The target is a Pseudomonadota protein with an HxlR-type helix-turn-helix domain. Its binding site combines a lysine-rich helix, a neighbouring helix with accessible backbone groups, and two strands joined by a proline-rich loop.

Target sequence: MSETSYAEHCALMRFVGIFSGKWILPIIYHLIEQNKPVRFSELGKVLSPITQKELSKQLKILEKNQLIQKTIYPEIPPKVEYQITALGLTLKQPIQNLGQWMDVYEKQMCENA

Starting sequence of the 68-residue minibinder: PPNLSEKERAIAVIEIGYELLGDKLSKKLEKFLKQDEEDEEEMDEEDLIDALFEILEESADEIEEALQ

All structures and effects on binding described here are computed predictions, not laboratory measurements. Each variant is made from, and compared with, the parent sequence, meaning the best design so far. Edits always refer to binder residues.

## Variant 1: D39M

Q: Would you expect D39M to loosen the binder's hold on the target?

A: No, the predicted hold is about the same, and the edit is not kept. In the binder's loop, D39 forms a salt bridge with target K57 but lies near the negative target E54. Methionine simply packs on K57, so losing an attraction and a repulsion may balance out.

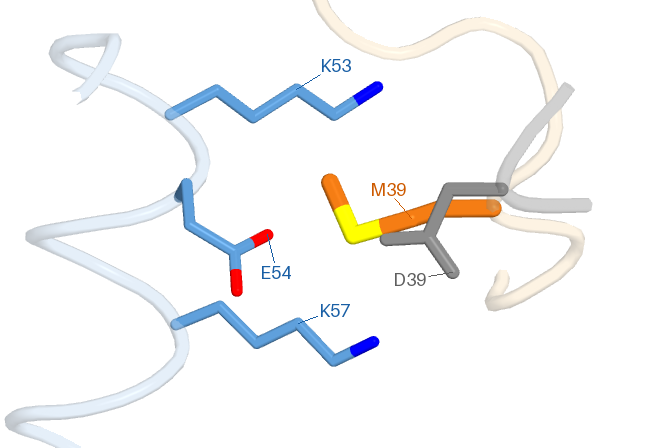
D39M, with the old side chain in gray, the new one in orange, and target K53, E54 and K57 in blue. Each close-up shows one of several predicted models, with close polar atoms joined by dashes; a bond that most other predictions lack is treated as absent in the text.

## Variant 2: Q35Y, D50E, E57M

Q: Are Q35Y, D50E and E57M predicted to make this a weaker binder?

A: Yes, it is predicted to be far weaker, with no reliable placement. In the parent sequence, loop residue Q35 hydrogen-bonds to the backbone of target Q52 and K53. On helix 3, D50 pairs with target K60 and K70, and E57 with target R39. Disturbing any of these could be responsible.

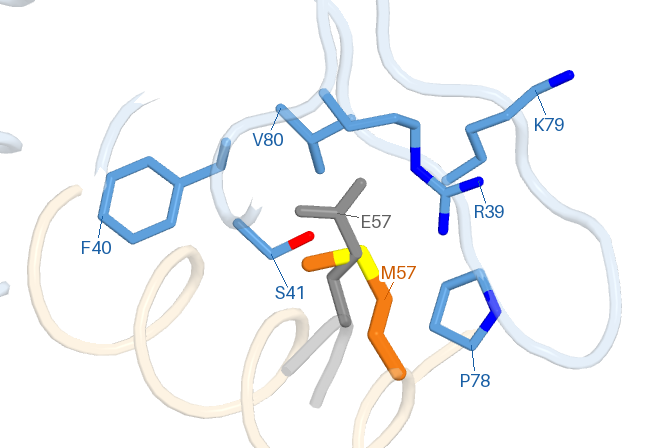
E57M beside target R39, F40, S41 and P78 to V80.

## Variant 3: D36R, D39Y

Q: Would the D36R, D39Y variant be expected to bind more weakly than the parent sequence, or more strongly?

A: Far more weakly, according to the prediction. These loop aspartates supply a hydrogen bond to target T51 and a salt bridge to target K57, respectively. The new contacts are uncertain, but a more positive loop plausibly suits the lysine-rich helix poorly.

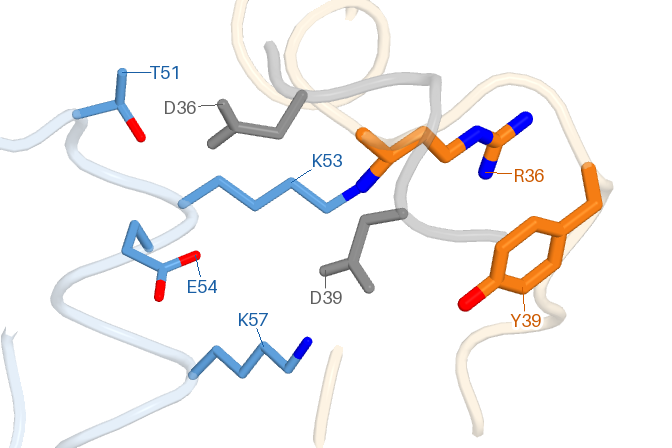
D36R and D39Y near target T51, K53, E54 and K57.

## Variant 4: E54V, E58M

Q: After E54V and E58M, how well is the binder predicted to bind?

A: Probably about as well as before, so the parent sequence stays. Both helix 3 positions still pack on target F40. Valine gives up hydrogen bonds to target S56 and Y82, while methionine trades target S41 for Q52. This patch appears to tolerate nonpolar side chains.

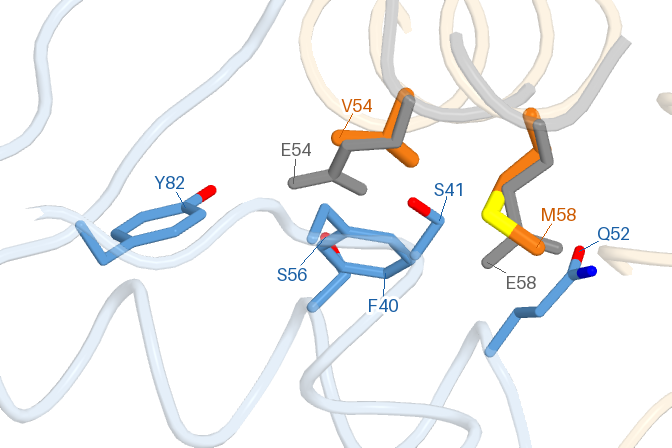
E54V and E58M with target F40, S41, Q52, S56 and Y82.

## Variant 5: L20H

Q: Would you expect L20H to loosen the binder's hold?

A: Yes, the predicted hold loosens, and the binder's position becomes uncertain. L20, on helix 1, only grazes target I76, so its contacts do not explain the loss.

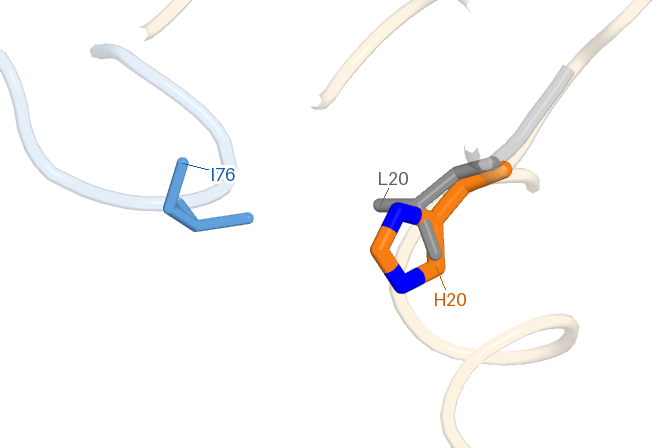
L20H near target I76.

## Variant 6: E54M

Q: Is E54M expected to make this a weaker binder?

A: No, modelled binding is essentially unchanged, and the edit is set aside. Methionine packs on target F40 and S56 but lacks glutamate's hydrogen bonds to target S56 and Y82. Those bonds may add little here, or packing may replace them.

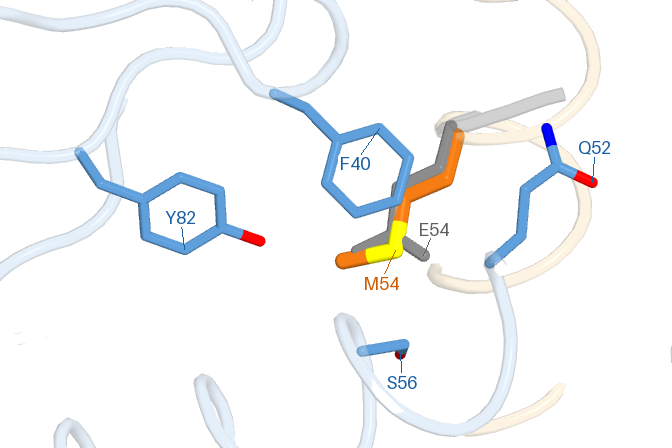
E54M among target F40, Q52, S56 and Y82.

## Variant 7: V13F, E57M

Q: Is the V13F, E57M variant predicted to bind more weakly than the parent sequence, or more strongly?

A: Its computed binding is much weaker, and no dependable complex emerges. V13, on helix 1, nestles against target P74, I76 and P78, where phenylalanine may be too bulky. E57M, which removes the charge facing target R39, has now accompanied two large losses, though never alone.

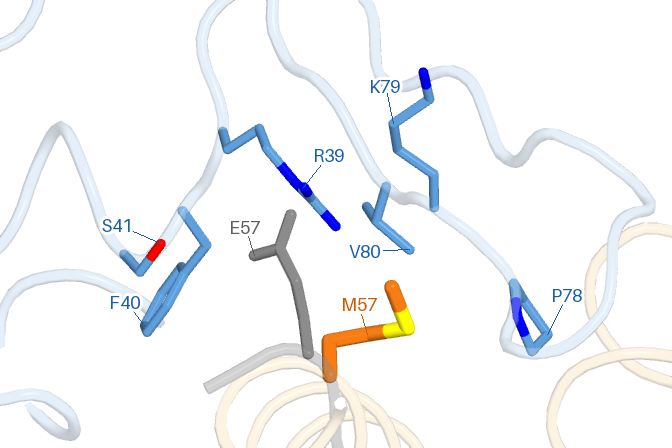
E57M facing target R39 to S41 and P78 to V80.

## Variant 8: D47E, E57R, E58D

Q: After D47E, E57R and E58D, how well is the binder expected to bind?

A: Probably far less well, with no clear docking position. On helix 3, D47 pairs with target K60 and E58 rests on target F40 and S41, and both edits preserve charge. E57R reverses the charge beside target R39, making it the likeliest culprit, although it is not isolated.

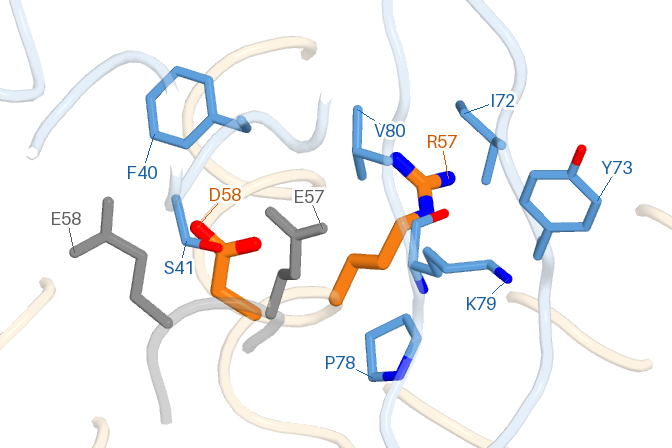
E57R and E58D laid onto the parent sequence's pose, with target F40, S41 and P78 to V80.

## Variant 9: V13S

Q: Would you expect V13S to loosen the binder's hold?

A: Yes, it is predicted to loosen. The new contacts cannot be trusted, but small, polar serine is probably a poor substitute for valine against the nonpolar target P74, I76 and P78.

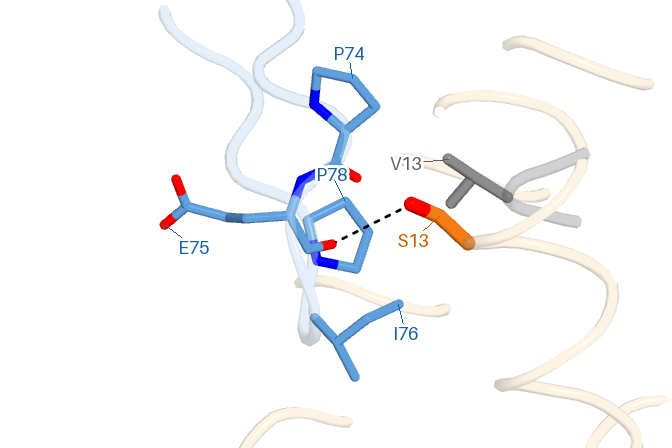
V13S beside target P74, E75, I76 and P78.

## Variant 10: F53M

Q: Is F53M expected to make this a weaker binder?

A: No, it is predicted to be stronger, and it becomes the parent sequence. On helix 3, phenylalanine touches target I72, P74, P78 and V80, whereas methionine rests mainly on P78. Reduced contact does not explain the gain, though a flexible side chain may fit with less strain.

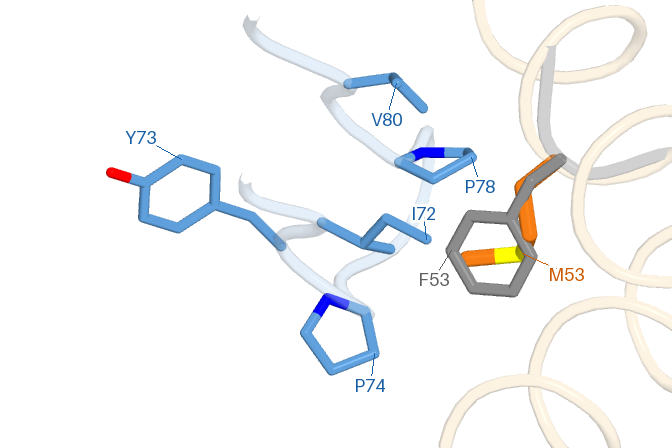
F53M with target I72, P74, P78 and V80.

## Variant 11: R9A, I55V, E57V

Q: Would the R9A, I55V, E57V variant be expected to bind more weakly than the parent sequence, or more strongly?

A: More weakly, as modelled. Position 9 on helix 1 still touches target P74, and position 55 on helix 3 loses only a glancing contact with target Q52. V57 keeps its packing on target P78 to V80 but loses the salt bridge to target R39 and hydrogen bonds to the F40 and S41 backbone, the most plausible cause.

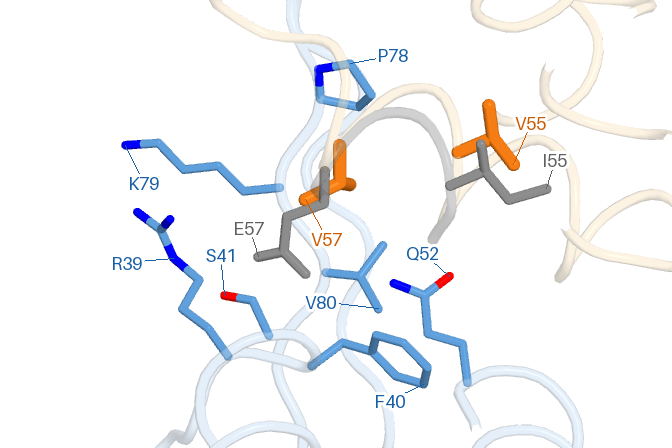
E57V and I55V near target R39, F40, S41, Q52 and P78 to V80.

## Variant 12: D47H, E64Q

Q: After D47H and E64Q, how well is the binder predicted to bind?

A: Probably about as well as before, and neither edit is kept. Histidine gives up the salt bridge to target K60, but packs on target K57 and K60 and hydrogen-bonds to S56, which may compensate. Further along helix 3, Q64 touches target P77 as glutamate does.

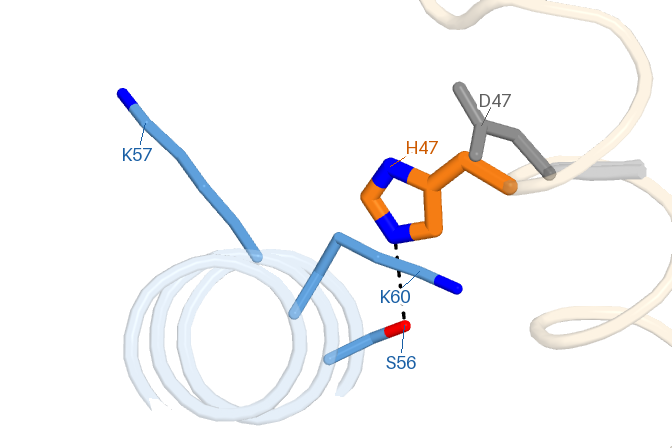
D47H beside target S56, K57 and K60.

## Variant 13: V13A, L56M, E57D

Q: Would you expect V13A, L56M and E57D to loosen the binder's hold?

A: No, the predicted hold tightens, and all three enter the parent sequence. A13 retains only target P74, while M56 on helix 3 keeps leucine's contact with target P78. The shorter D57 packs less but preserves the salt bridge to target R39 and the bonds to F40 and S41, and its own backbone now hydrogen-bonds to R39. Binder E58 also gains a hydrogen bond to target Q52. No single edit can take the credit.

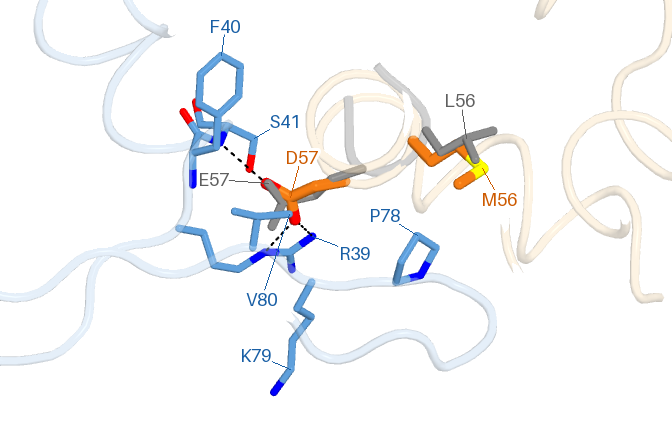
E57D and L56M with target R39, F40, S41 and P78 to V80.

## Variant 14: A13V, E58D

Q: Are A13V and E58D predicted to make this a weaker binder?

A: No, modelled binding is stronger, and both are carried forward. Valine regains target I76 and P78, while D58 keeps the contact with target S41 and the hydrogen bond to Q52. Restored nonpolar packing is a reasonable explanation, but the shorter acid may also help.

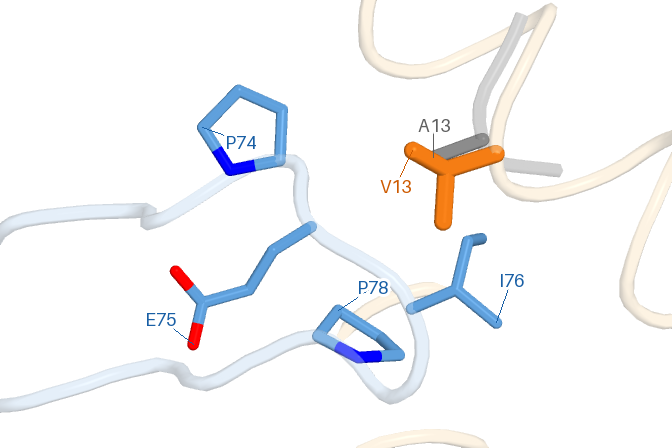
A13V beside target P74, E75, I76 and P78.

## Variant 15: Q35E, E54I

Q: Is the Q35E, E54I variant predicted to bind more weakly than the parent sequence, or more strongly?

A: Its computed binding is weaker. E35 keeps glutamine's contacts, while I54 loses the hydrogen bonds to target S56 and Y82. Earlier variants tolerate that loss, so the cause may be the new charge at 35 or shifts elsewhere, such as binder D50 losing its salt bridge to target K60.

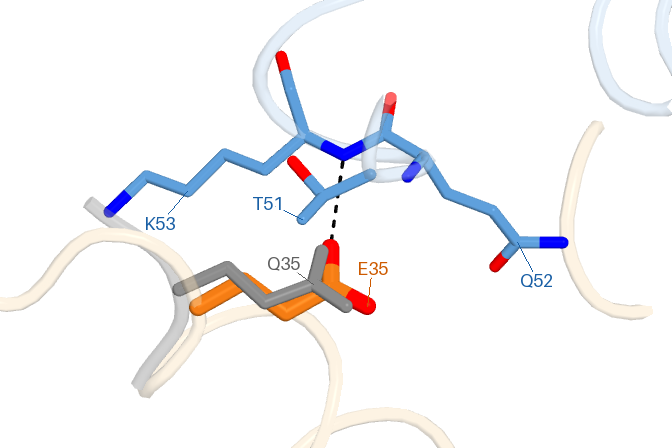
Q35E next to target T51, Q52 and K53.

## Variant 16: D39F, E54Y, D58T

Q: After D39F, E54Y and D58T, how well is the binder expected to bind?

A: Probably far less well. F39 loses the salt bridge to target K57, although Y54 and T58 still hydrogen-bond to target Y82 and Q52, respectively. Binder D50 again loses its pairing with target K60. Removing three acids at a positive site may cost more than tyrosine's extra packing returns.

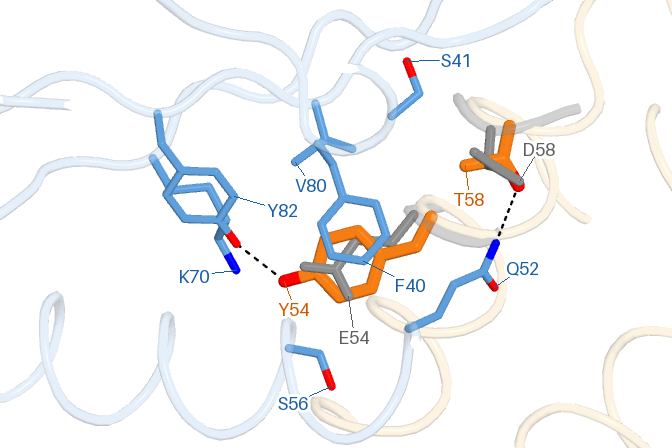
E54Y and D58T among target F40, S41, Q52, S56, V80 and Y82.

## Variant 17: D36W

Q: Would you expect D36W to loosen the binder's hold?

A: Yes, the predicted hold loosens greatly. Tryptophan lies against target K53 and K57 but gives up the hydrogen bond to target T51. Binder L33 and Q35 also lose hydrogen bonds to target K53 and Q52, respectively. The bulky ring seems to displace the loop, and new salt bridges nearby do not make up for it.

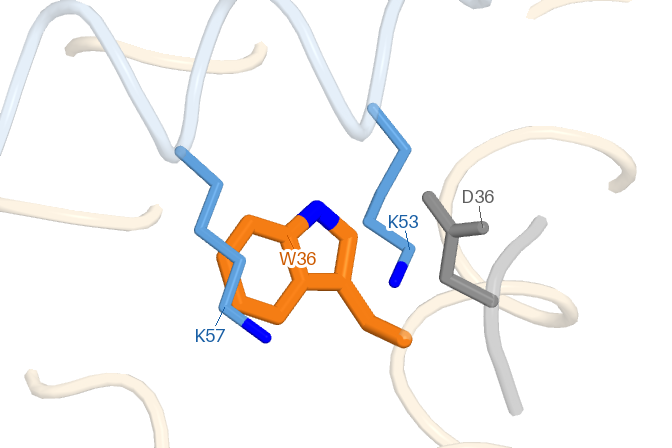
D36W with target K53 and K57, the old binder laid onto the new pose.

## What the target wants

The best design is variant 14, which differs from the start by F53M, L56M, E57D and E58D and is predicted to bind far better, with a confidently modelled interface.

Final sequence: PPNLSEKERAIAVIEIGYELLGDKLSKKLEKFLKQDEEDEEEMDEEDLIDALMEIMDDSADEIEEALQ

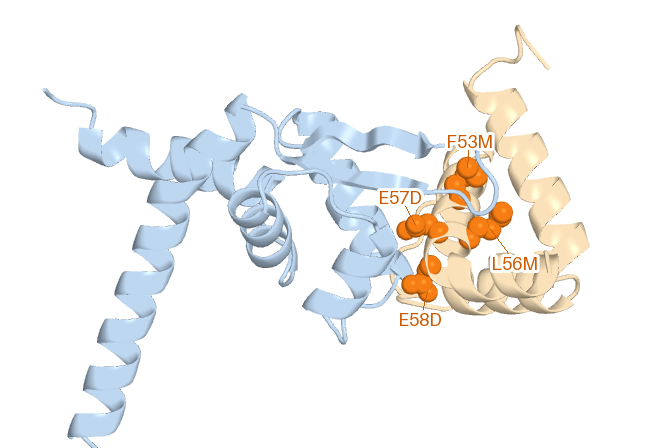
The final complex, with the target pale blue, the binder pale orange and side chains that differ from the start as orange spheres.

The predictions favor an acid at binder position 57 that pairs with target R39 and hydrogen-bonds to the F40 and S41 backbone. The best design has aspartate there and at 58. Against the target's proline-rich loop, they favor moderately sized nonpolar side chains: valine at 13 and methionine at 53, accompanied by methionine at 56. Along the lysine-rich helix, they favor keeping the hydrogen bonds of binder Q35 and D36 and the salt bridges of D50.

Binder positions 39 and 54 each tolerate methionine, and 47 and 64 also appear adaptable. The predictions argue against serine at 13, histidine at 20 and bulk at 36 and, judging from combined edits, against losing the acid at 57 or removing several acids at once.